A helical minibinder against an HMA domain-containing protein

The starting design is an 82-residue helical minibinder that lays its first two helices across the strands and adjoining loops of an HMA domain-containing protein from Gammaproteobacteria.

Target: MSNHVVDVTIHLDETLVAHSREGIEDRLRDLEGVVSATSRDHTPHLVLVGYDPEVINSRTILDTVTTTGVHAELVGM

Starting design: DDSDDDDDDDEIFEKFITMFISVLRKARKKLRGNPEKMKIVEKNISKFFLKFEKIENEEDLEKQMEDIEKEYENLKRIVENN

The two are predicted to dock like this:
């Protein structure tokens, strides 16, 4: 396991209720290399993801979100 | 009637997020040939989104609003001046 974790924020176009966001976060946490995935109720369009860039990249993380049918984009690298 | 104020706080966060996403989308179109400026824009927007996720209450947001607005205008200038 790498000692290096990089953060990226994902912006969701849709307003999702907490349960729906939790489902997205769980899918992200199941990915190898993702250390954390969180969102807050007062900023429901932002999901913060911590990952190991030697194991997974931000494009795969984004694709996991958009495969659920949610429109999203990466913010930051 | 006072309970609607909580909804207004969420609207303020959403408005700032929307403003910064609009700048990010414009930057991705206009700064394709300038990766240094593009990195500056993405880094600054990501920094503010991380702040939004850590703000615990409305008082903290109000203290930062002037700085957030100034940075938004600065990022718009960076994108427009390419």
């Amino acid at each position: 396991m790498s000692n290096h974790v990089v953060d990226v924020t994902i912006h969701l176009d849709e307003t999702l209720v907490a349960h729906s966001r939790e489902g997205i976060e769980d899918r992200l946490r199941d990915l190898e290399g993702v250390v954390s995935a969180t969102s807050r109720d007062h900023t429901p369009h932002l999901v913060l993801v911590g990952y190991d860039p030697e194991v997974i990249n931000s494009r795969t993380i984004l694709d996991t979100v958009t495969t659920t049918g949610v429109h999203a984009e990466l913010v930051g690298m | 009637d006072d309970s609607d104020d909580d909804d207004d706080d969420d609207e303020i966060f959403e408005k700032f997020i929307t403003m910064f996403i609009s700048v990010l989308r414009k930057a991705r179109k206009k700064l394709r040939g300038n990766p240094e400026k593009m990195k500056i824009v993405e880094k600054n927007i990501s920094k503010f989104f991380l702040k939004f996720e850590k703000i615990e209450n409305e008082e903290d947001l109000e203290k930062q609003m002037e700085d957030i607005e100034k940075e938004y205008e600065n990022l718009k200038r960076i994108v427009e001046n390419n």

Binder Ile17, Leu24, Ile45, Phe49 and Leu50 cover a hydrophobic patch formed by target Leu46, Leu48 and Val75. On one side, binder Arg25 pairs with target Asp13 and Glu73; on the other, the binder's backbone hydrogen-bonds to target Arg40 and His42.

All structures and binding effects described here are computed, and however plausible, none has been measured. Each mutant is built on and compared with the incumbent, the best design so far. Replacements are always in the binder.

1. Ile17→Lys + Phe49→Leu + Glu56→Met. Ile17 packs against target Thr43 and Leu46, Phe49 against Thr9, Leu46 and Val75, and Glu56 grazes Arg40. The mutant is predicted to bind far worse and has no reliable pose. Burying a charge and shrinking an aromatic ring could each spoil the hydrophobic core.

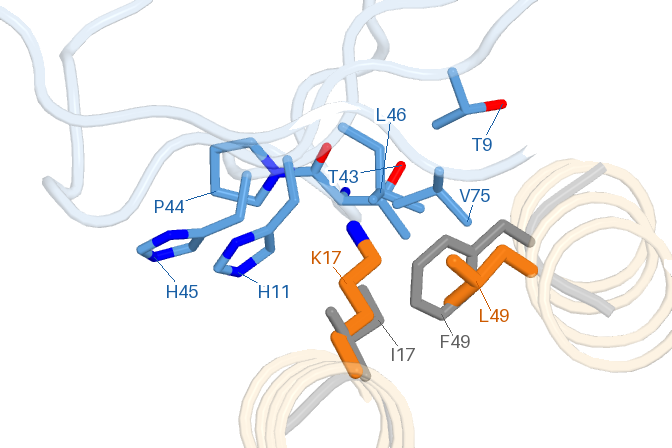
Ile17→Lys and Phe49→Leu overlaid on the incumbent's pose near target Thr43, Leu46 and Val75, with old side chains gray, new ones orange and target residues blue. The close-ups each come from a single predicted structure, whose polar contacts are dashed; the description keeps to bonds found in a majority of the models.

2. Arg28→Ala + Ser46→Met. Arg28 hydrogen-bonds to the backbone of target Leu74, and Ser46 rests on Val75. Predicted binding is much worse, with the placement uncertain. Alanine cannot supply arginine's bond, though methionine may also fit poorly.

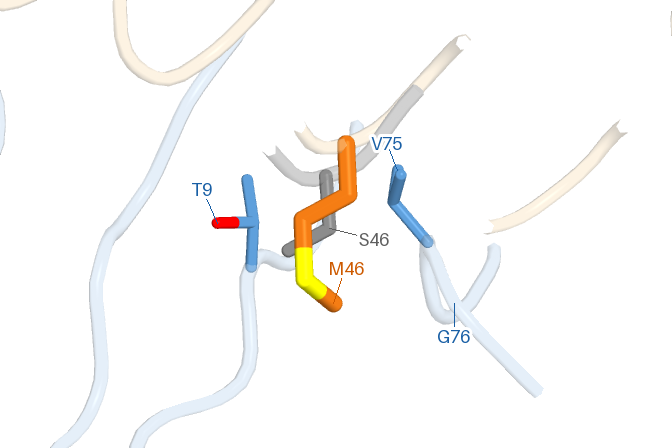
Ser46→Met beside target Thr9, Val75 and Gly76.

3. Glu14→Asp + Glu56→Asp. Glu14 brushes target Thr15 and His45, and Glu56 brushes Arg40. This pair is predicted to bind better and becomes the incumbent. Asp56 forms a salt bridge with Arg40, perhaps because the shorter chain positions its charge better, while Asp14 stays peripheral. Binder Asp10 also gains packing on target His42, and binder Glu42 a hydrogen bond to the Gly76 backbone.

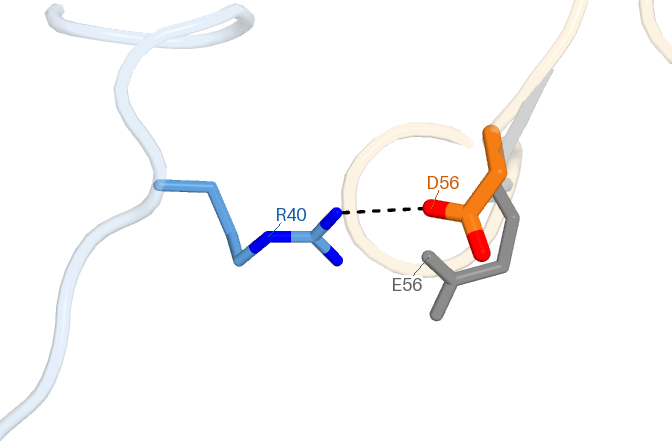
Glu56→Asp with target Arg40.

4. Arg28→Tyr + Glu42→Tyr + Glu53→Ser. Arg28 and Glu42 bond to the target backbone at Leu74 and Gly76; Glu53 packs on Leu46 and bonds to Arg40 through its own backbone. The prediction is far worse binding, without a dependable pose. Three contact residues change at once, so the cause cannot be assigned.

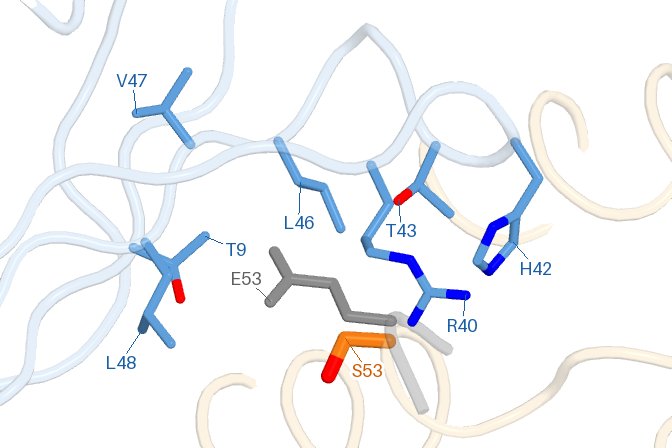
Glu53→Ser overlaid on the incumbent's pose near target Arg40, Leu46 and Leu48.

5. Ile17→Lys + Glu53→Thr. Both original residues touch target Leu46, with Ile17 also on Thr43 and Glu53 bonded to Arg40. The mutant is predicted to bind far worse, and no convincing complex emerges. Lys17, shared with mutant 1, is a suspect because its charge would face a nonpolar surface, but it is never tested alone.

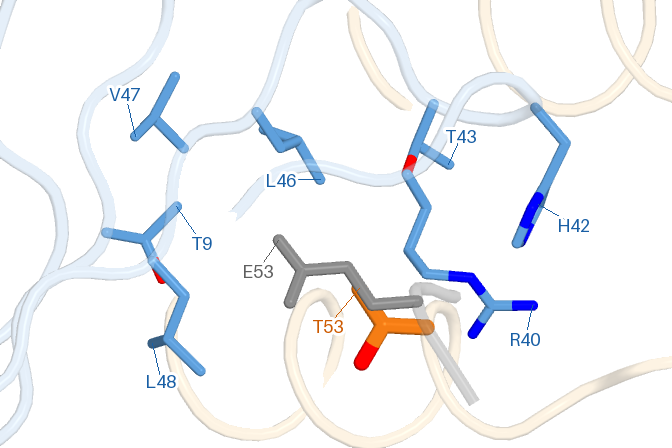
Glu53→Thr overlaid on the incumbent's pose near target Arg40 and Leu46.

6. Leu24→Tyr. Leu24 packs against target Val75. This single replacement is predicted to bind much worse, leaving the pose unresolved. The site probably suits a compact aliphatic group better than a long, rigid phenol.

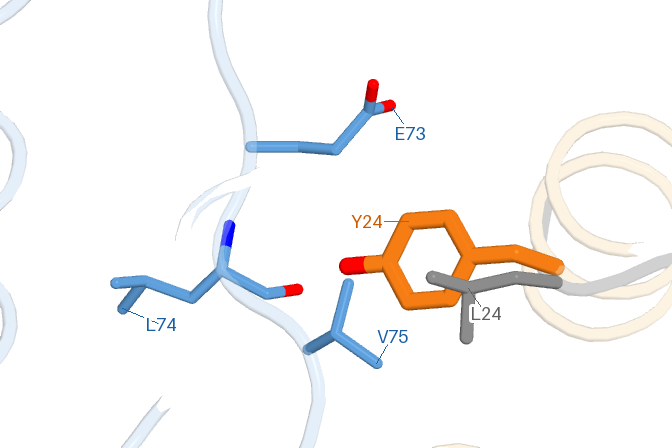
Leu24→Tyr overlaid on the incumbent's pose by target Glu73, Leu74 and Val75.

7. Arg28→Tyr. Arg28 donates a hydrogen bond to the backbone of target Leu74. Far worse binding is predicted, with no trustworthy pose. The replacement could by itself account for mutant 4, and together with mutant 2 it suggests a need for arginine's long, flexible donor.

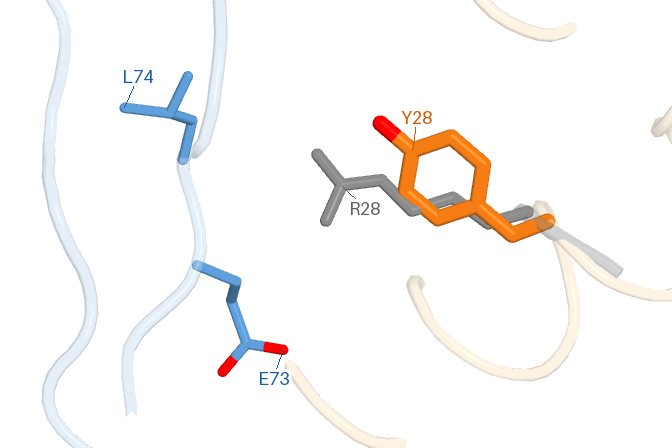
Arg28→Tyr overlaid on the incumbent's pose by target Glu73 and Leu74.

8. Phe13→Met + Arg25→Glu. Phe13 lies on target His42 and Thr43, and Arg25 forms salt bridges with Asp13 and Glu73. The pair is predicted to bind far worse and finds no clear placement. Charge reversal is the likelier cause, since it would bring three carboxylates together.

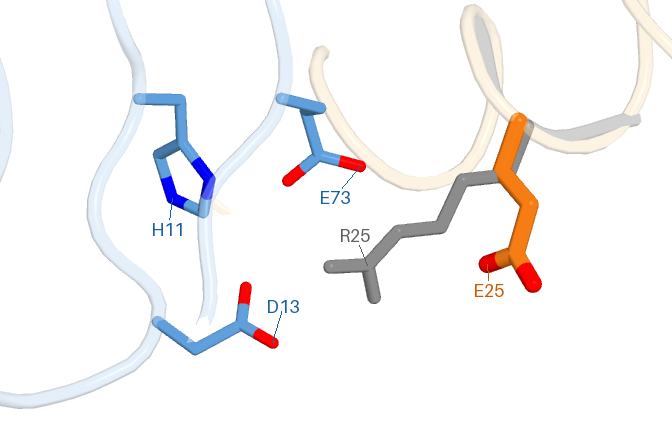
Arg25→Glu overlaid on the incumbent's pose near target His11, Asp13 and Glu73.

9. Glu42→Asp + Phe49→Tyr. Glu42 bonds to the backbone of target Gly76, and Phe49 covers Thr9, Leu46 and Val75. Conservative as the replacements are, predicted binding is much worse and the pose doubtful. Aspartate may fall short of its partner, or the tyrosine hydroxyl may be buried without one.

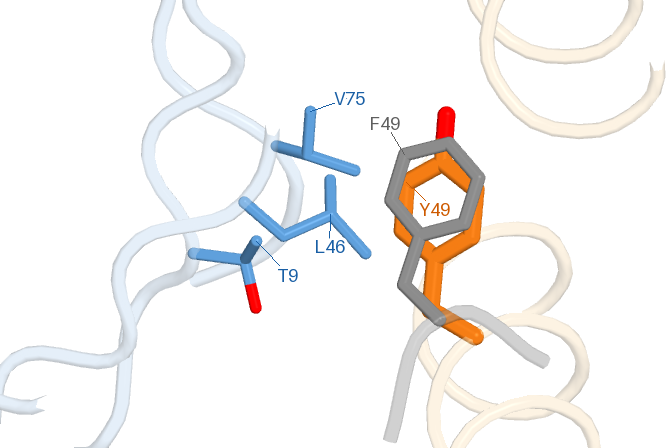
Phe49→Tyr overlaid on the incumbent's pose among target Thr9, Leu46 and Val75.

10. Ser46→Gln. Ser46 makes a small contact with target Val75. The mutant is predicted to bind far better and takes over as incumbent. Gln46 hydrogen-bonds to Thr9 and packs on Gly76, apparently supplying both reach and a polar tip. Binder Glu42 now also engages target Met77 and binder Glu53 adds a backbone bond to His42, although Phe49 loses contact with Thr9.

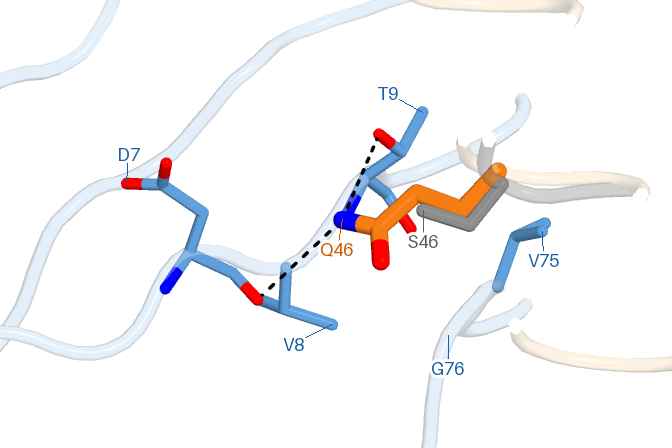
Ser46→Gln with target Asp7, Thr9, Val75 and Gly76.

11. Asp9→Arg + Glu53→Met. Asp9 has no lasting target contact; Glu53 packs on target Leu46 and makes backbone bonds to Arg40 and His42. Binding is predicted to be better, and both replacements are kept. Met53 preserves those bonds and packs on Arg40, Leu46 and Leu48, while Phe49 regains Thr9. A long nonpolar chain plausibly suits the two leucines, though Arg9, without a steady partner, could contribute through charge.

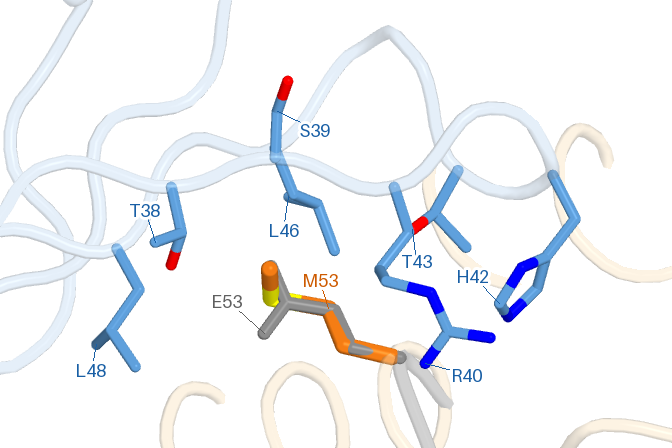
Glu53→Met with target Arg40, His42, Leu46 and Leu48.

12. Asp10→Tyr + Asp14→His + Lys43→Val. Asp10 touches target His42, Asp14 skims His45, and Lys43 in this incumbent bonds to the Gly76 backbone. The mutant is predicted to bind about equally well, so the incumbent stands. Tyr10 bonds to Thr15 and packs on it and Pro44, His14 packs on His45, and Val43 loses contact. Gains and losses may cancel.

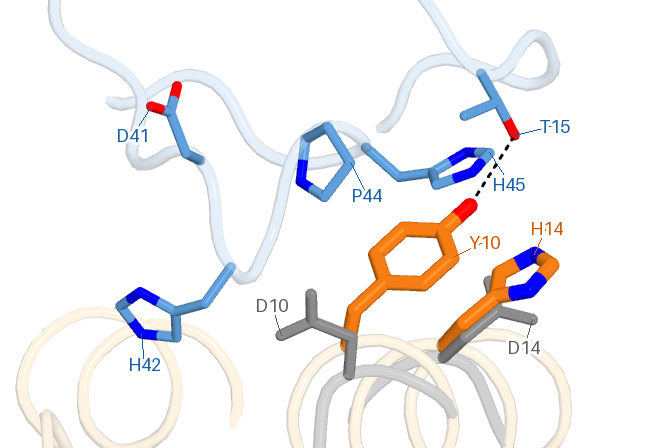
Asp10→Tyr and Asp14→His near target Thr15, His42, Pro44 and His45.

13. Lys43→Tyr. The lysine hydrogen-bonds to the backbone of target Gly76. The prediction is worse binding. Tyr43, like Val43, makes no persistent contact, and here no new contacts offset the loss, which suggests that the lysine's bond is useful.

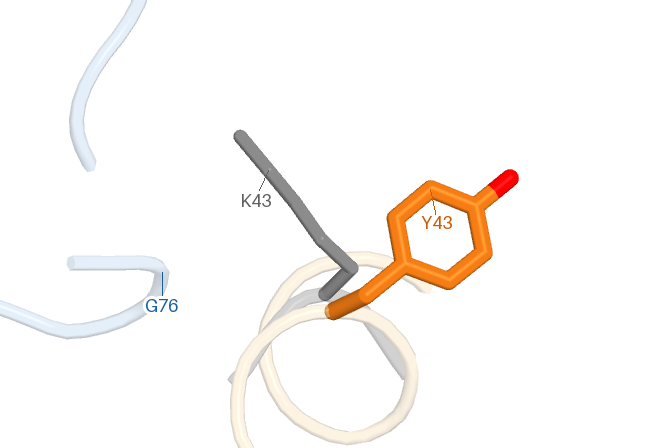
Lys43→Tyr near target Gly76.

14. Phe13→Leu + Phe48→Val + Asp60→Glu. Phe13 packs on target His42 and Thr43; the other two have no steady partners. This mutant is predicted to bind better and is the new incumbent. Leu13 only grazes the same pair, Val48 and Glu60 remain out of contact, binder Arg9 settles on His42, and Phe49 leaves Thr9. The contacts do not explain the gain, but the ring at position 13 appears dispensable.

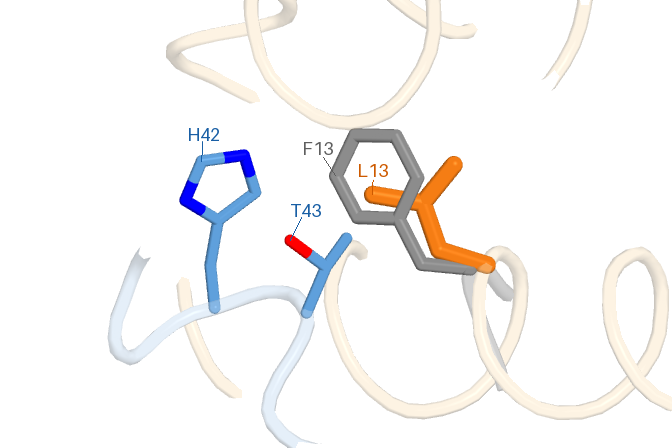
Phe13→Leu beside target His42 and Thr43.

15. Asp10→Ala + Lys54→Glu. Asp10 packs on target His42, and Lys54 is at the fringe of Arg40. Predicted binding is essentially unchanged, and neither replacement is retained. Ala10 still touches His42, and Glu54 only brushes Arg40 and His42. Binder Leu13 gains packing on Thr43 and Arg28 a salt bridge with Glu73, to no net effect. Both replaced positions seem permissive.

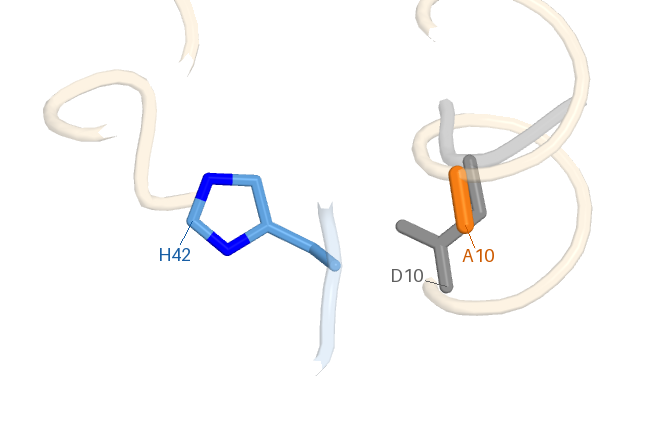
Asp10→Ala against target His42.

16. Asp14→Glu + Ile21→Glu. Asp14 lightly touches target His45, and Ile21 packs on His11 and Glu73. The mutant is predicted to bind far worse. Glu21 still meets His11 but puts negative charge close to Asp13 and Glu73. Repulsion is the probable cause, since Glu14 merely restores a peripheral starting residue.

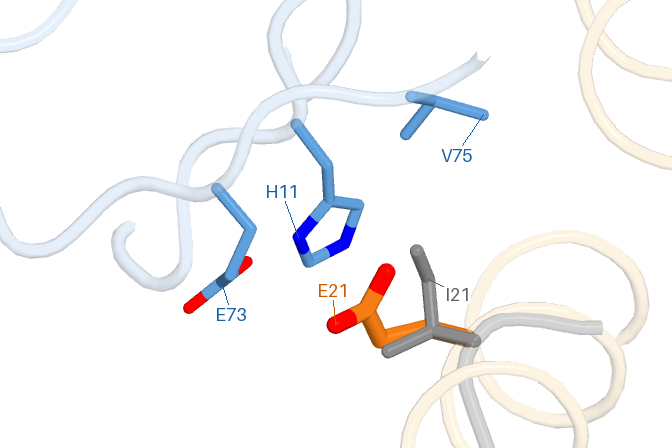
Ile21→Glu with target His11, Glu73 and Val75.

17. Ile45→Leu + Phe52→Tyr. Ile45 packs on target Val75, and the backbone of Phe52 bonds to His42. Much worse binding is predicted. Leu45 keeps its contact, but Tyr52 loses the bond to His42, and binder Glu42 loses its bond to Met77. Either change of shape may shift helix 2 enough to disturb both ends.

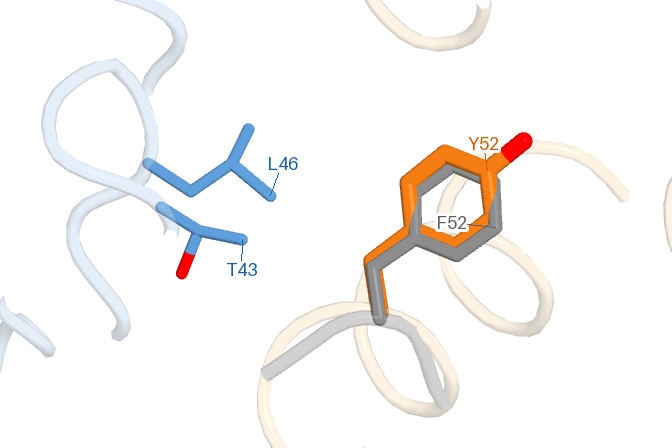
Phe52→Tyr near target Thr43 and Leu46.

18. Leu24→Ser + Gln46→Tyr. Leu24 rests on target Val75; Gln46 bonds to Thr9 and the Asp7 backbone and packs on Gly76. The pair is predicted to bind far worse. Ser24 trades its packing for a bond to the Gly76 backbone, and Tyr46 packs on Asp7 and Leu48 without glutamine's bonds. Binder Glu42 loses its bonds to Gly76 and Met77, and Ile21 leaves Glu73. The new contacts seem poor compensation for these losses.

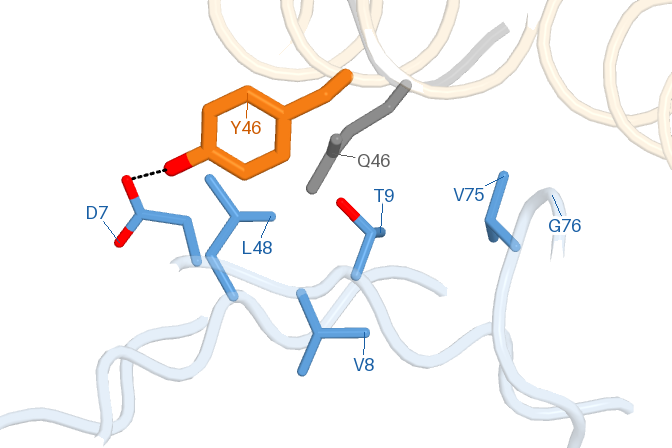
Gln46→Tyr near target Asp7, Thr9, Leu48 and Gly76.

The best design is mutant 14, which has a confidently modelled interface and is predicted to bind far better than the start. It carries Asp9→Arg + Phe13→Leu + Glu14→Asp + Ser46→Gln + Phe48→Val + Glu53→Met + Glu56→Asp + Asp60→Glu.

Final design: DDSDDDDDRDEILDKFITMFISVLRKARKKLRGNPEKMKIVEKNIQKVFLKFMKIDNEEELEKQMEDIEKEYENLKRIVENN

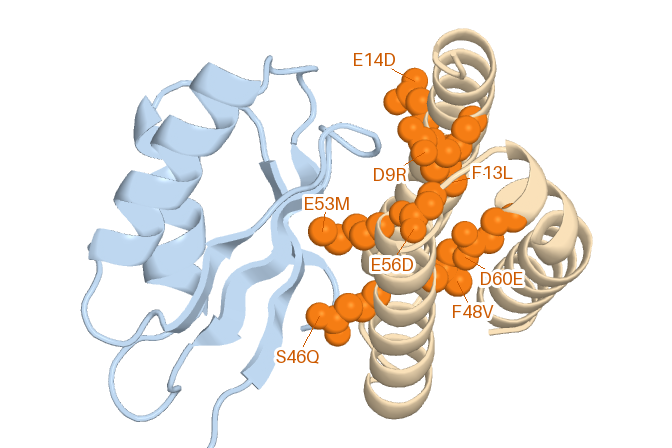
The whole final complex, with the target pale blue, the binder pale orange and side chains that differ from the start as orange spheres.

The predictions favor a closely fitted nonpolar core over target Leu46, Leu48 and Val75, supplied by binder Ile17, Leu24, Ile45, Phe49, Leu50 and Met53. Around it they favor long polar side chains that reach the target backbone: Gln46, the clearest single gain, at Asp7 and the neighboring Thr9, Arg28 at Leu74, and Glu42 and Lys43 at the C-terminus. Charges should be complementary, with binder Arg25 facing target Asp13 and Glu73, uncharged Ile21 beside them, and Asp56 facing target Arg40. The backbone bonds from binder positions 52, 53 and 55 to target His42 are worth preserving, while positions 10, 14 and 54 appear freer.

The predictions disfavor tyrosine at binder positions 24, 28 and 43. With less certainty, because the replacements came in combination, they also disfavor acids at 21 and 25, lysine at 17, serine at 24, and tyrosine at 46, 49 or 52.